The site on bacterial arabinose 5-phosphate isomerase KpsF poses a mixed chemical problem. An exposed stretch of backbone offers hydrogen bonds, the small nonpolar side chains along it offer shallow packing, and charged residues lie on either side. A binder has to cover the nonpolar surface without stranding polar groups away from water.

Target sequence: MRLRDLMTRDLPSAAPDDTIGEAARKMVAGDVKALPVCAEGRLVGILTDWDVTRAVAASASPTTEPVARWMSEQPVAAPPDALLTDASELMAQYQIHHLPVVRDGMVEGMVHLDVDWNRLGEAGMPAPSFQSRI

Starting binder, a 120-residue nanobody: DVQLVESGGGLVQPGGSLRLSCAASGDIFRILDNGWYRQAPGKQRELVATITSDGSTNYADSVKGRFTISRDNAKNTVYLQMNSLRPEDTAVYYCNALIRNSDGVRMLYWGQGTLVTVSS

A model of the two together, with the target as the first chain:
Amino acid sequence: MRLRDLMTRDLPSAAPDDTIGEAARKMVAGDVKALPVCAEGRLVGILTDWDVTRAVAASASPTTEPVARWMSEQPVAAPPDALLTDASELMAQYQIHHLPVVRDGMVEGMVHLDVDWNRLGEAGMPAPSFQSRI
Amino acid sequence: DVQLVESGGGLVQPGGSLRLSCAASGDIFRILDNGWYRQAPGKQRELVATITSDGSTNYADSVKGRFTISRDNAKNTVYLQMNSLRPEDTAVYYCNALIRNSDGVRMLYWGQGTLVTVSS
């Protein structure tokens, strides 16, 4: 099974100069916990609900603070023809829960995996080659 | 985008040697990590060897001392030198690479695989 066969399409995205408040509203409206951050359709970062939480904890103003200041740069991504098993191993290795699917710099979708691989491993449930990592 | 192409597989006698190559082409700013994996018929795919951008290597216990991973950054190519081959080394060998592209995105790619058969 390849990522293009199961990825979420038509998801909301943020721009680097969006405010963190605008990004949070997009997450709520789209029922998502992460946004790809795109400039001219090209992936430049990823912003998670945890990043928004960090910004609020640091007393950043949700109406003025830009997404670019709080996003993760150099995001890990995979092409649409990647196998799900290969992408899942990558996500476990890097402890990422949201993987942008990218072709020629353009975001085509997002893959979401369960956030709690460490707890699955601790509960004795065998995972394939992507047992949780630190 | 990036394409990985393995070559160098084939039929070899026990005790023989092969050198696998995996050439990367396309939108490559820097190759970060490379790996070699293999899958024998009816078995799970297993790690054979890895090499990081700082040159650190790791090997499966079953190949230590017989196989050597190396890379040529100028050619964007990773190699697997396989010596003292045994029938149990028979498998399809796959390479992968984690590559930073021109947008700074870290992309994972896999090759299509190359068959190695060790038999009299």

All structures and outcomes here come from computation, and none from measurement. Numbering is sequential along each chain and follows no antibody scheme. Residues belong to the binder unless assigned to the target.

In the starting model, the CDR3 loop runs along target P75 to P79, pairing backbone to backbone through R106 and L108. D103 forms a salt bridge with target R42, and framework R45 does so with target D86 and E89. This binder is the first lead.

## Design 1: D33L/R100K/R106F/L108G

D33 grazes target Y94, and R100 grazes target Q74. Besides their backbone pairing, R106 lies against target V76 and L108 against target L90. In the prediction, these swaps make binding much weaker. No reliable pose emerges. Glycine may loosen the paired segment, but no single swap can be blamed.

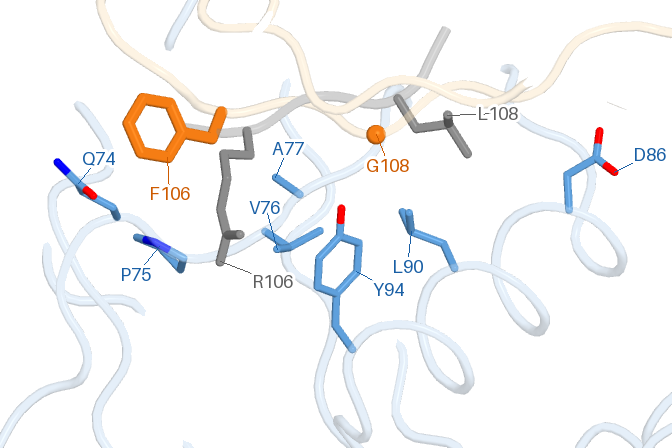
R106F and L108G near target Q74 to A77 and L90, with old side chains gray, new ones orange and target residues blue. The close-ups each come from a single predicted structure, whose polar contacts are dashed; the description keeps to bonds found in a majority of the models.

## Design 2: V105W

V105, in CDR3, rests against target L43. The V105W form is predicted to grip the target far less tightly. It cannot be placed with confidence, possibly because an indole ring is too large for a space that suits valine.

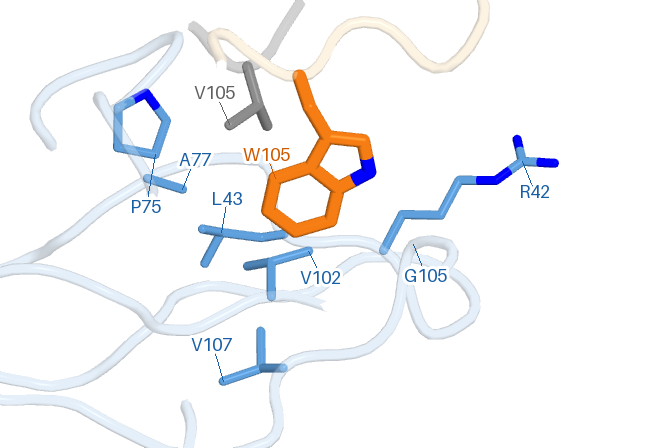
V105W beside target R42, L43, P75 and V102.

## Design 3: L108K

L108 covers target L90 and shares a backbone hydrogen bond with target A77. The modelled complex bearing L108K is likely much looser than with the current lead. Its geometry is uncertain, but putting a charge against a nonpolar helix surface is a plausible cost.

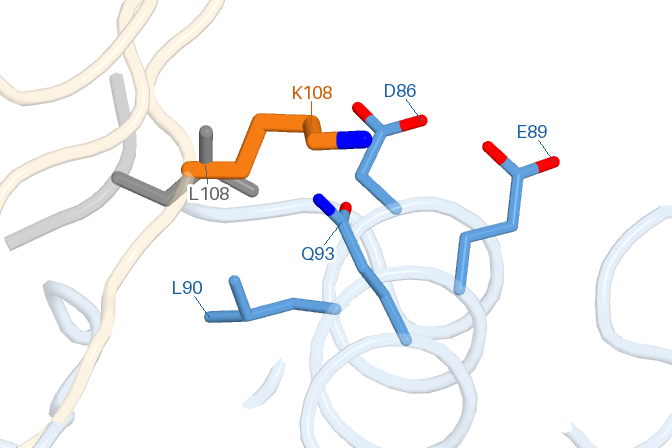
L108K, laid onto the earlier design's pose, with target D86, E89, L90 and Q93.

## Design 4: R30S

R30 sits in CDR1 and has no lasting contact with the target. According to the prediction, R30S makes the binder far better at holding the target, and this design becomes the current lead. Serine makes no lasting contact either, so the contacts do not explain the gain. An indirect effect on loop shape is possible.

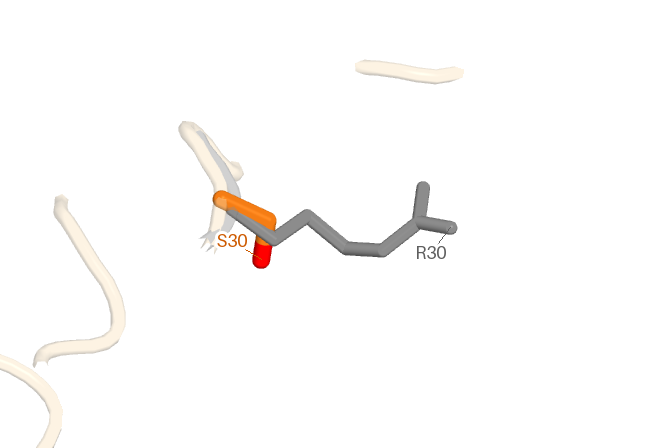
R30S, with no target residue close enough to be drawn.

## Design 5: R100G/S102N/R106P/L108I

In the current lead, R100 hydrogen-bonds to target Q74, S102 has no regular partner, R106 pairs with target P75 and A77, and L108 meets target L90. The swaps are expected to weaken binding greatly. No dependable pose results. Proline lacks the amide hydrogen used in backbone pairing, which makes R106P a suspect, although it is not tested alone.

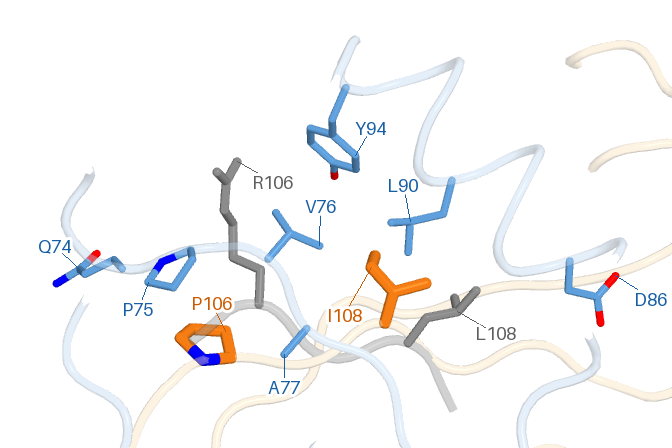
L108I and R106P near target Q74 to A77 and L90.

## Design 6: D33G

D33, in CDR1, has no consistent target contact in the current lead. D33G makes predicted binding much weaker. The binder finds no convincing placement. No direct contact accounts for this, though glycine may make the loop too flexible.

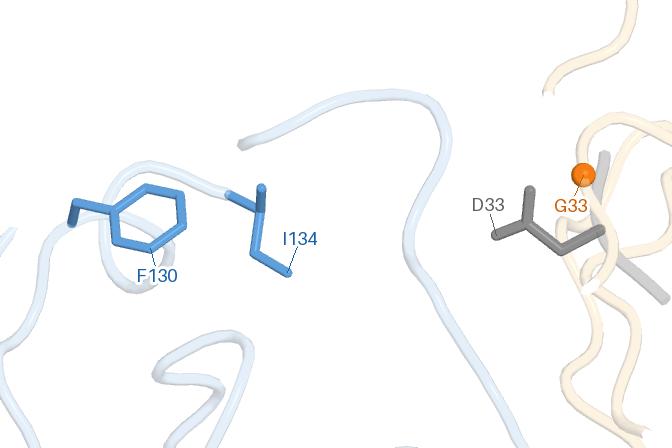
D33G with target F130 and I134.

## Design 7: G104T

G104, in CDR3, only brushes target Q74. The G104T form grips the target far less tightly in the model. Threonine still brushes that residue, but M107 leaves target V102, and D1 loses its backbone hydrogen bond to target D104 along with a like-charge approach. Glycine may permit a turn that a branched residue distorts.

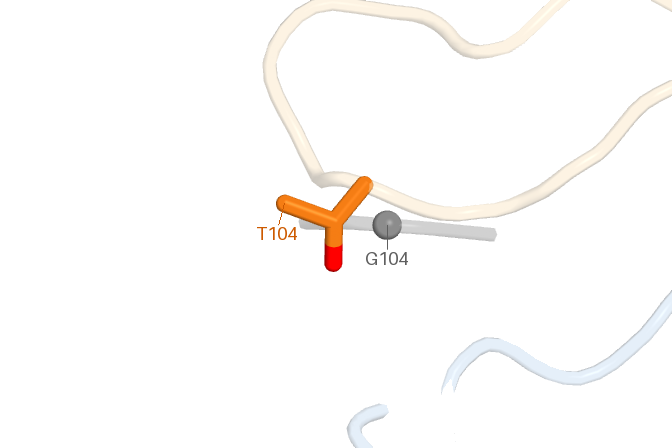
G104T, with no target residue near enough to show.

## Design 8: D103W/G104S/R106L/M107L

D103 bridges to target R42, G104 skims target Q74, and R106 pairs with the target backbone. M107 spans target A77, A78, P79 and V102. The computed complex with these swaps is likely much looser than with the current lead. No trustworthy pose is found, perhaps because several neighbouring CDR3 contacts are disturbed at once.

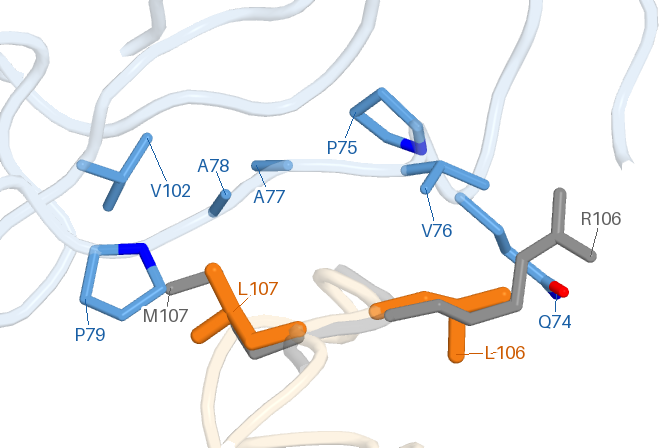
R106L and M107L along target Q74 to P79 and V102.

## Design 9: L98F

L98, at the base of CDR3, leans on target Y94. According to the prediction, L98F makes the binder much worse at holding the target. The pose is unresolved, so contacts give no explanation. The larger ring may be hard to accommodate among the binder's present neighbouring residues.

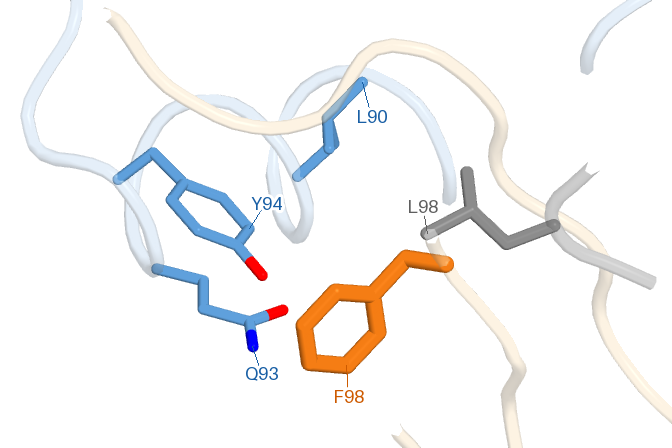
L98F beside target L90, Q93 and Y94.

## Design 10: S56I

S56, in CDR2, has no persistent target partner. S56I is expected to leave binding about as is, and it is not carried forward. Isoleucine also lacks a partner, which probably explains the tolerance. A new contact between L47 and target F130 brings no evident benefit.

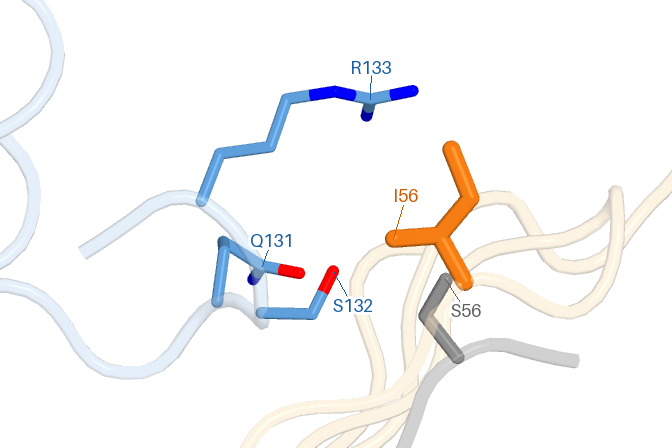
S56I with target Q131, S132 and R133.

## Design 11: R106I

R106 hydrogen-bonds to the backbone of target Q74, pairs with target P75 and A77, and lies on target V76. R106I makes computed binding much weaker. Isoleucine keeps the pairing and packing but loses the bond to target Q74. Elsewhere, D1 loses its backbone bond to target D104, and L108 and Y109 lift from target L90 and P79. Arginine's long polar side chain appears to help seat the whole loop.

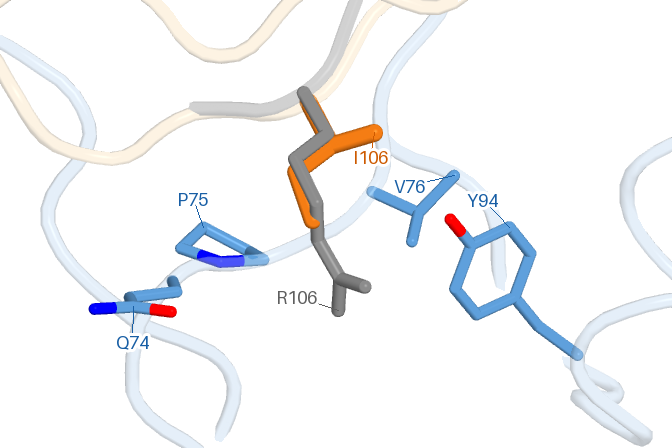
R106I beside target Q74, P75, V76 and Y94.

## Design 12: D33Y

D33 still has no regular partner on the target. The D33Y form is modelled to grip the target much less tightly. Tyrosine gains a hydrogen bond to target Q93, but the pose shifts, suggesting that fitting the ring costs more than the bond returns.

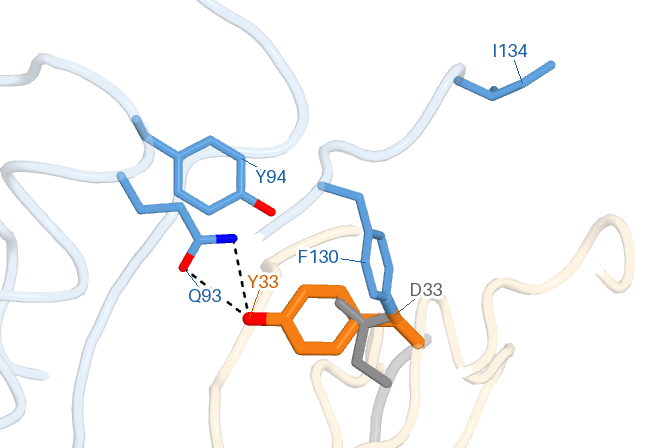
D33Y among target Q93, Y94, F130 and I134.

## Design 13: D103W

D103 both lies against target R42 and forms a salt bridge with it. The predicted complex bearing D103W is likely far looser than with the current lead. Tryptophan contacts target R42 and G105, but the salt bridge disappears, as does the backbone bond from D1 to target D104. Extra packing seems a poor substitute for charge pairing here.

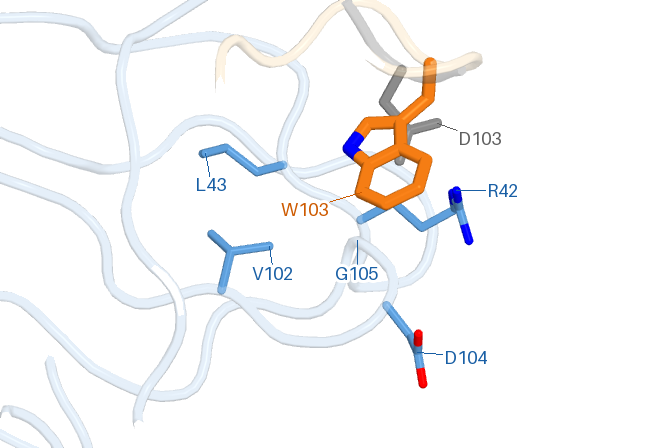
D103W near target R42, L43, D104 and G105.

## Design 14: D33K

This swap reverses the charge of D33, which holds no target residue consistently. According to the prediction, D33K makes the binder better at holding the target, and it joins R30S in the current lead. Lysine only grazes target Q93, too little to explain the gain. Since glycine and tyrosine both fare badly, removing the acid may help only when the replacement is polar and neither loosens nor crowds the loop.

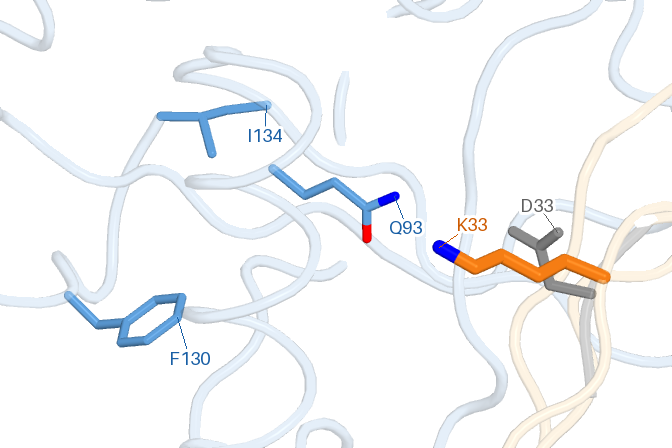
D33K with target Q93, F130 and I134.

## Design 15: L98V/D103N/R106D/Y109R

L98 touches target Y94, D103 bridges to target R42, R106 follows target Q74 to A77, and Y109 rests on target P79. The swaps are expected to weaken binding sharply. No credible pose remains. Neutralising D103 and reversing the charge of R106 are plausible causes, but the individual effects cannot be separated.

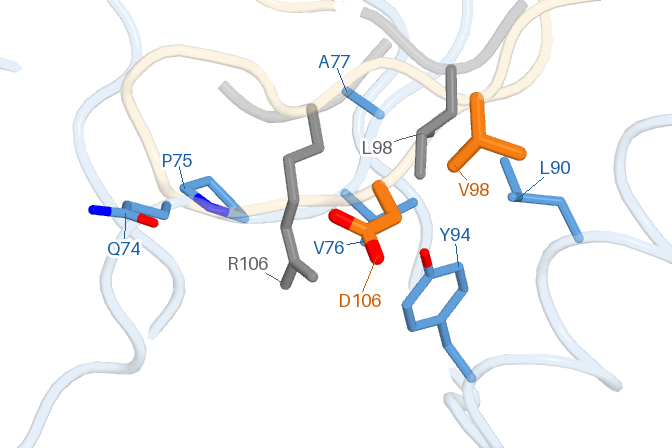
R106D and L98V, laid onto the earlier design's pose, with target Q74 to A77, L90 and Y94.

## Design 16: K33N/T52N/S56I/L98F

K33 skims target Q93, T52 and S56 in CDR2 have no lasting contacts, and L98 meets target Y94. Together the swaps make predicted binding stronger, and all four pass into the current lead. F98 reaches both V76 and Y94 on the target, while N33, N52 and I56 have no regular partners and M107 loses target V102. The ring may fill space usefully, but L98F alone is strongly unfavourable in design 9. Its effect apparently depends on its surroundings, and the gain belongs to the combination.

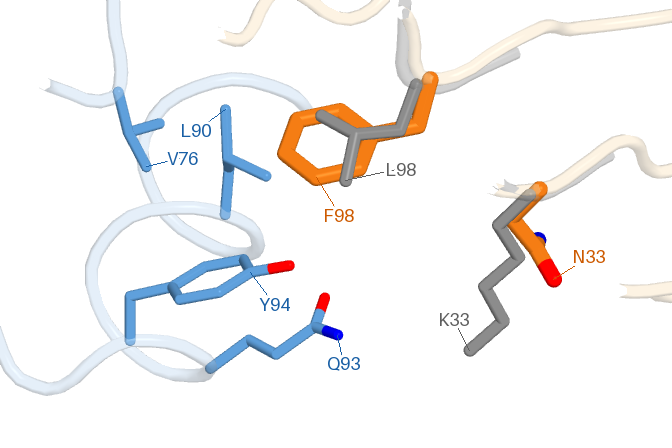
L98F and K33N near target V76, L90, Q93 and Y94.

## Design 17: I56S

This swap restores the original residue at I56, which has no stable target contact. The I56S form is predicted to grip the target about as tightly, and the current lead keeps isoleucine. Serine likewise finds no partner, suggesting that S56I contributes little to design 16.

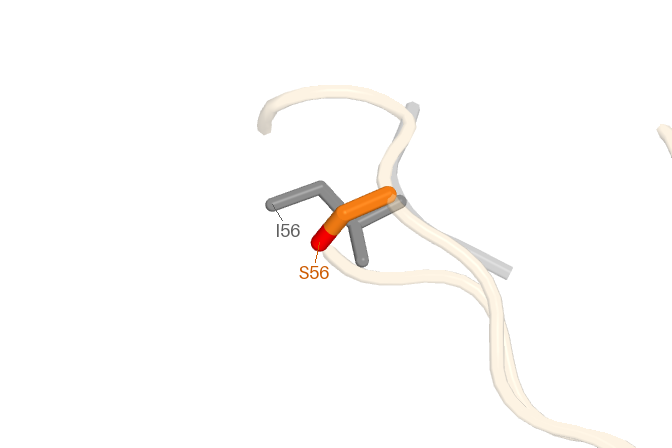
I56S, with no target residue close enough to appear.

## What the target wants from a binder

The best binder overall is design 16, which carries R30S/D33N/T52N/S56I/L98F relative to the start. Its predicted binding is far stronger than the starting binder's, and its interface is modelled with confidence.

Final sequence: DVQLVESGGGLVQPGGSLRLSCAASGDIFSILNNGWYRQAPGKQRELVATINSDGITNYADSVKGRFTISRDNAKNTVYLQMNSLRPEDTAVYYCNAFIRNSDGVRMLYWGQGTLVTVSS

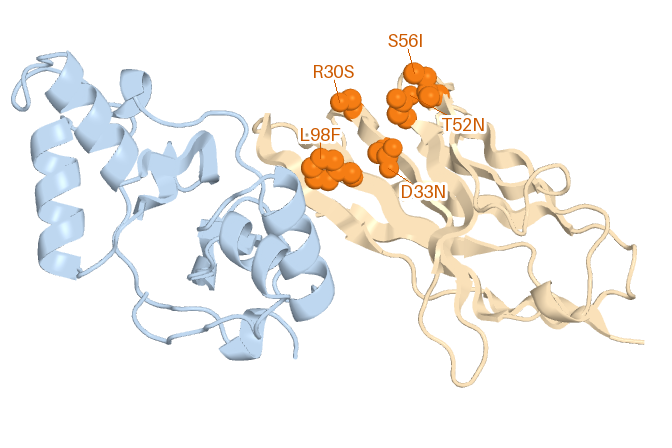
The whole final complex, with the target pale blue, the binder pale orange and side chains that differ from the start as orange spheres.

The predictions favor a CDR3 that pairs with the backbone of target P75 and A77, with arginine at 106 also bonding to target Q74. They favor aspartate at 103 opposite target R42, glycine at 104, and a compact nonpolar residue at 105 against target L43. M107 and Y109 cover the patch around target P79, though neither is varied alone. At the edges, R100 bonds to target Q74, R45 and W110 engage target D86, and D1 meets target R103 and D104.

Around this core, the predictions prefer serine to arginine at 30, and lysine at 33 or, in the final combination, asparagine. Position 98 offers a nonpolar side chain to target Y94, with phenylalanine favored only alongside other swaps. Position 56 accepts serine or isoleucine. The changes to avoid are tryptophan at 103 or 105, threonine at 104, loss of arginine at 106, lysine at 108, and glycine or tyrosine at 33. Every predicted gain leaves residues 103 to 109 intact and adjusts the positions around them.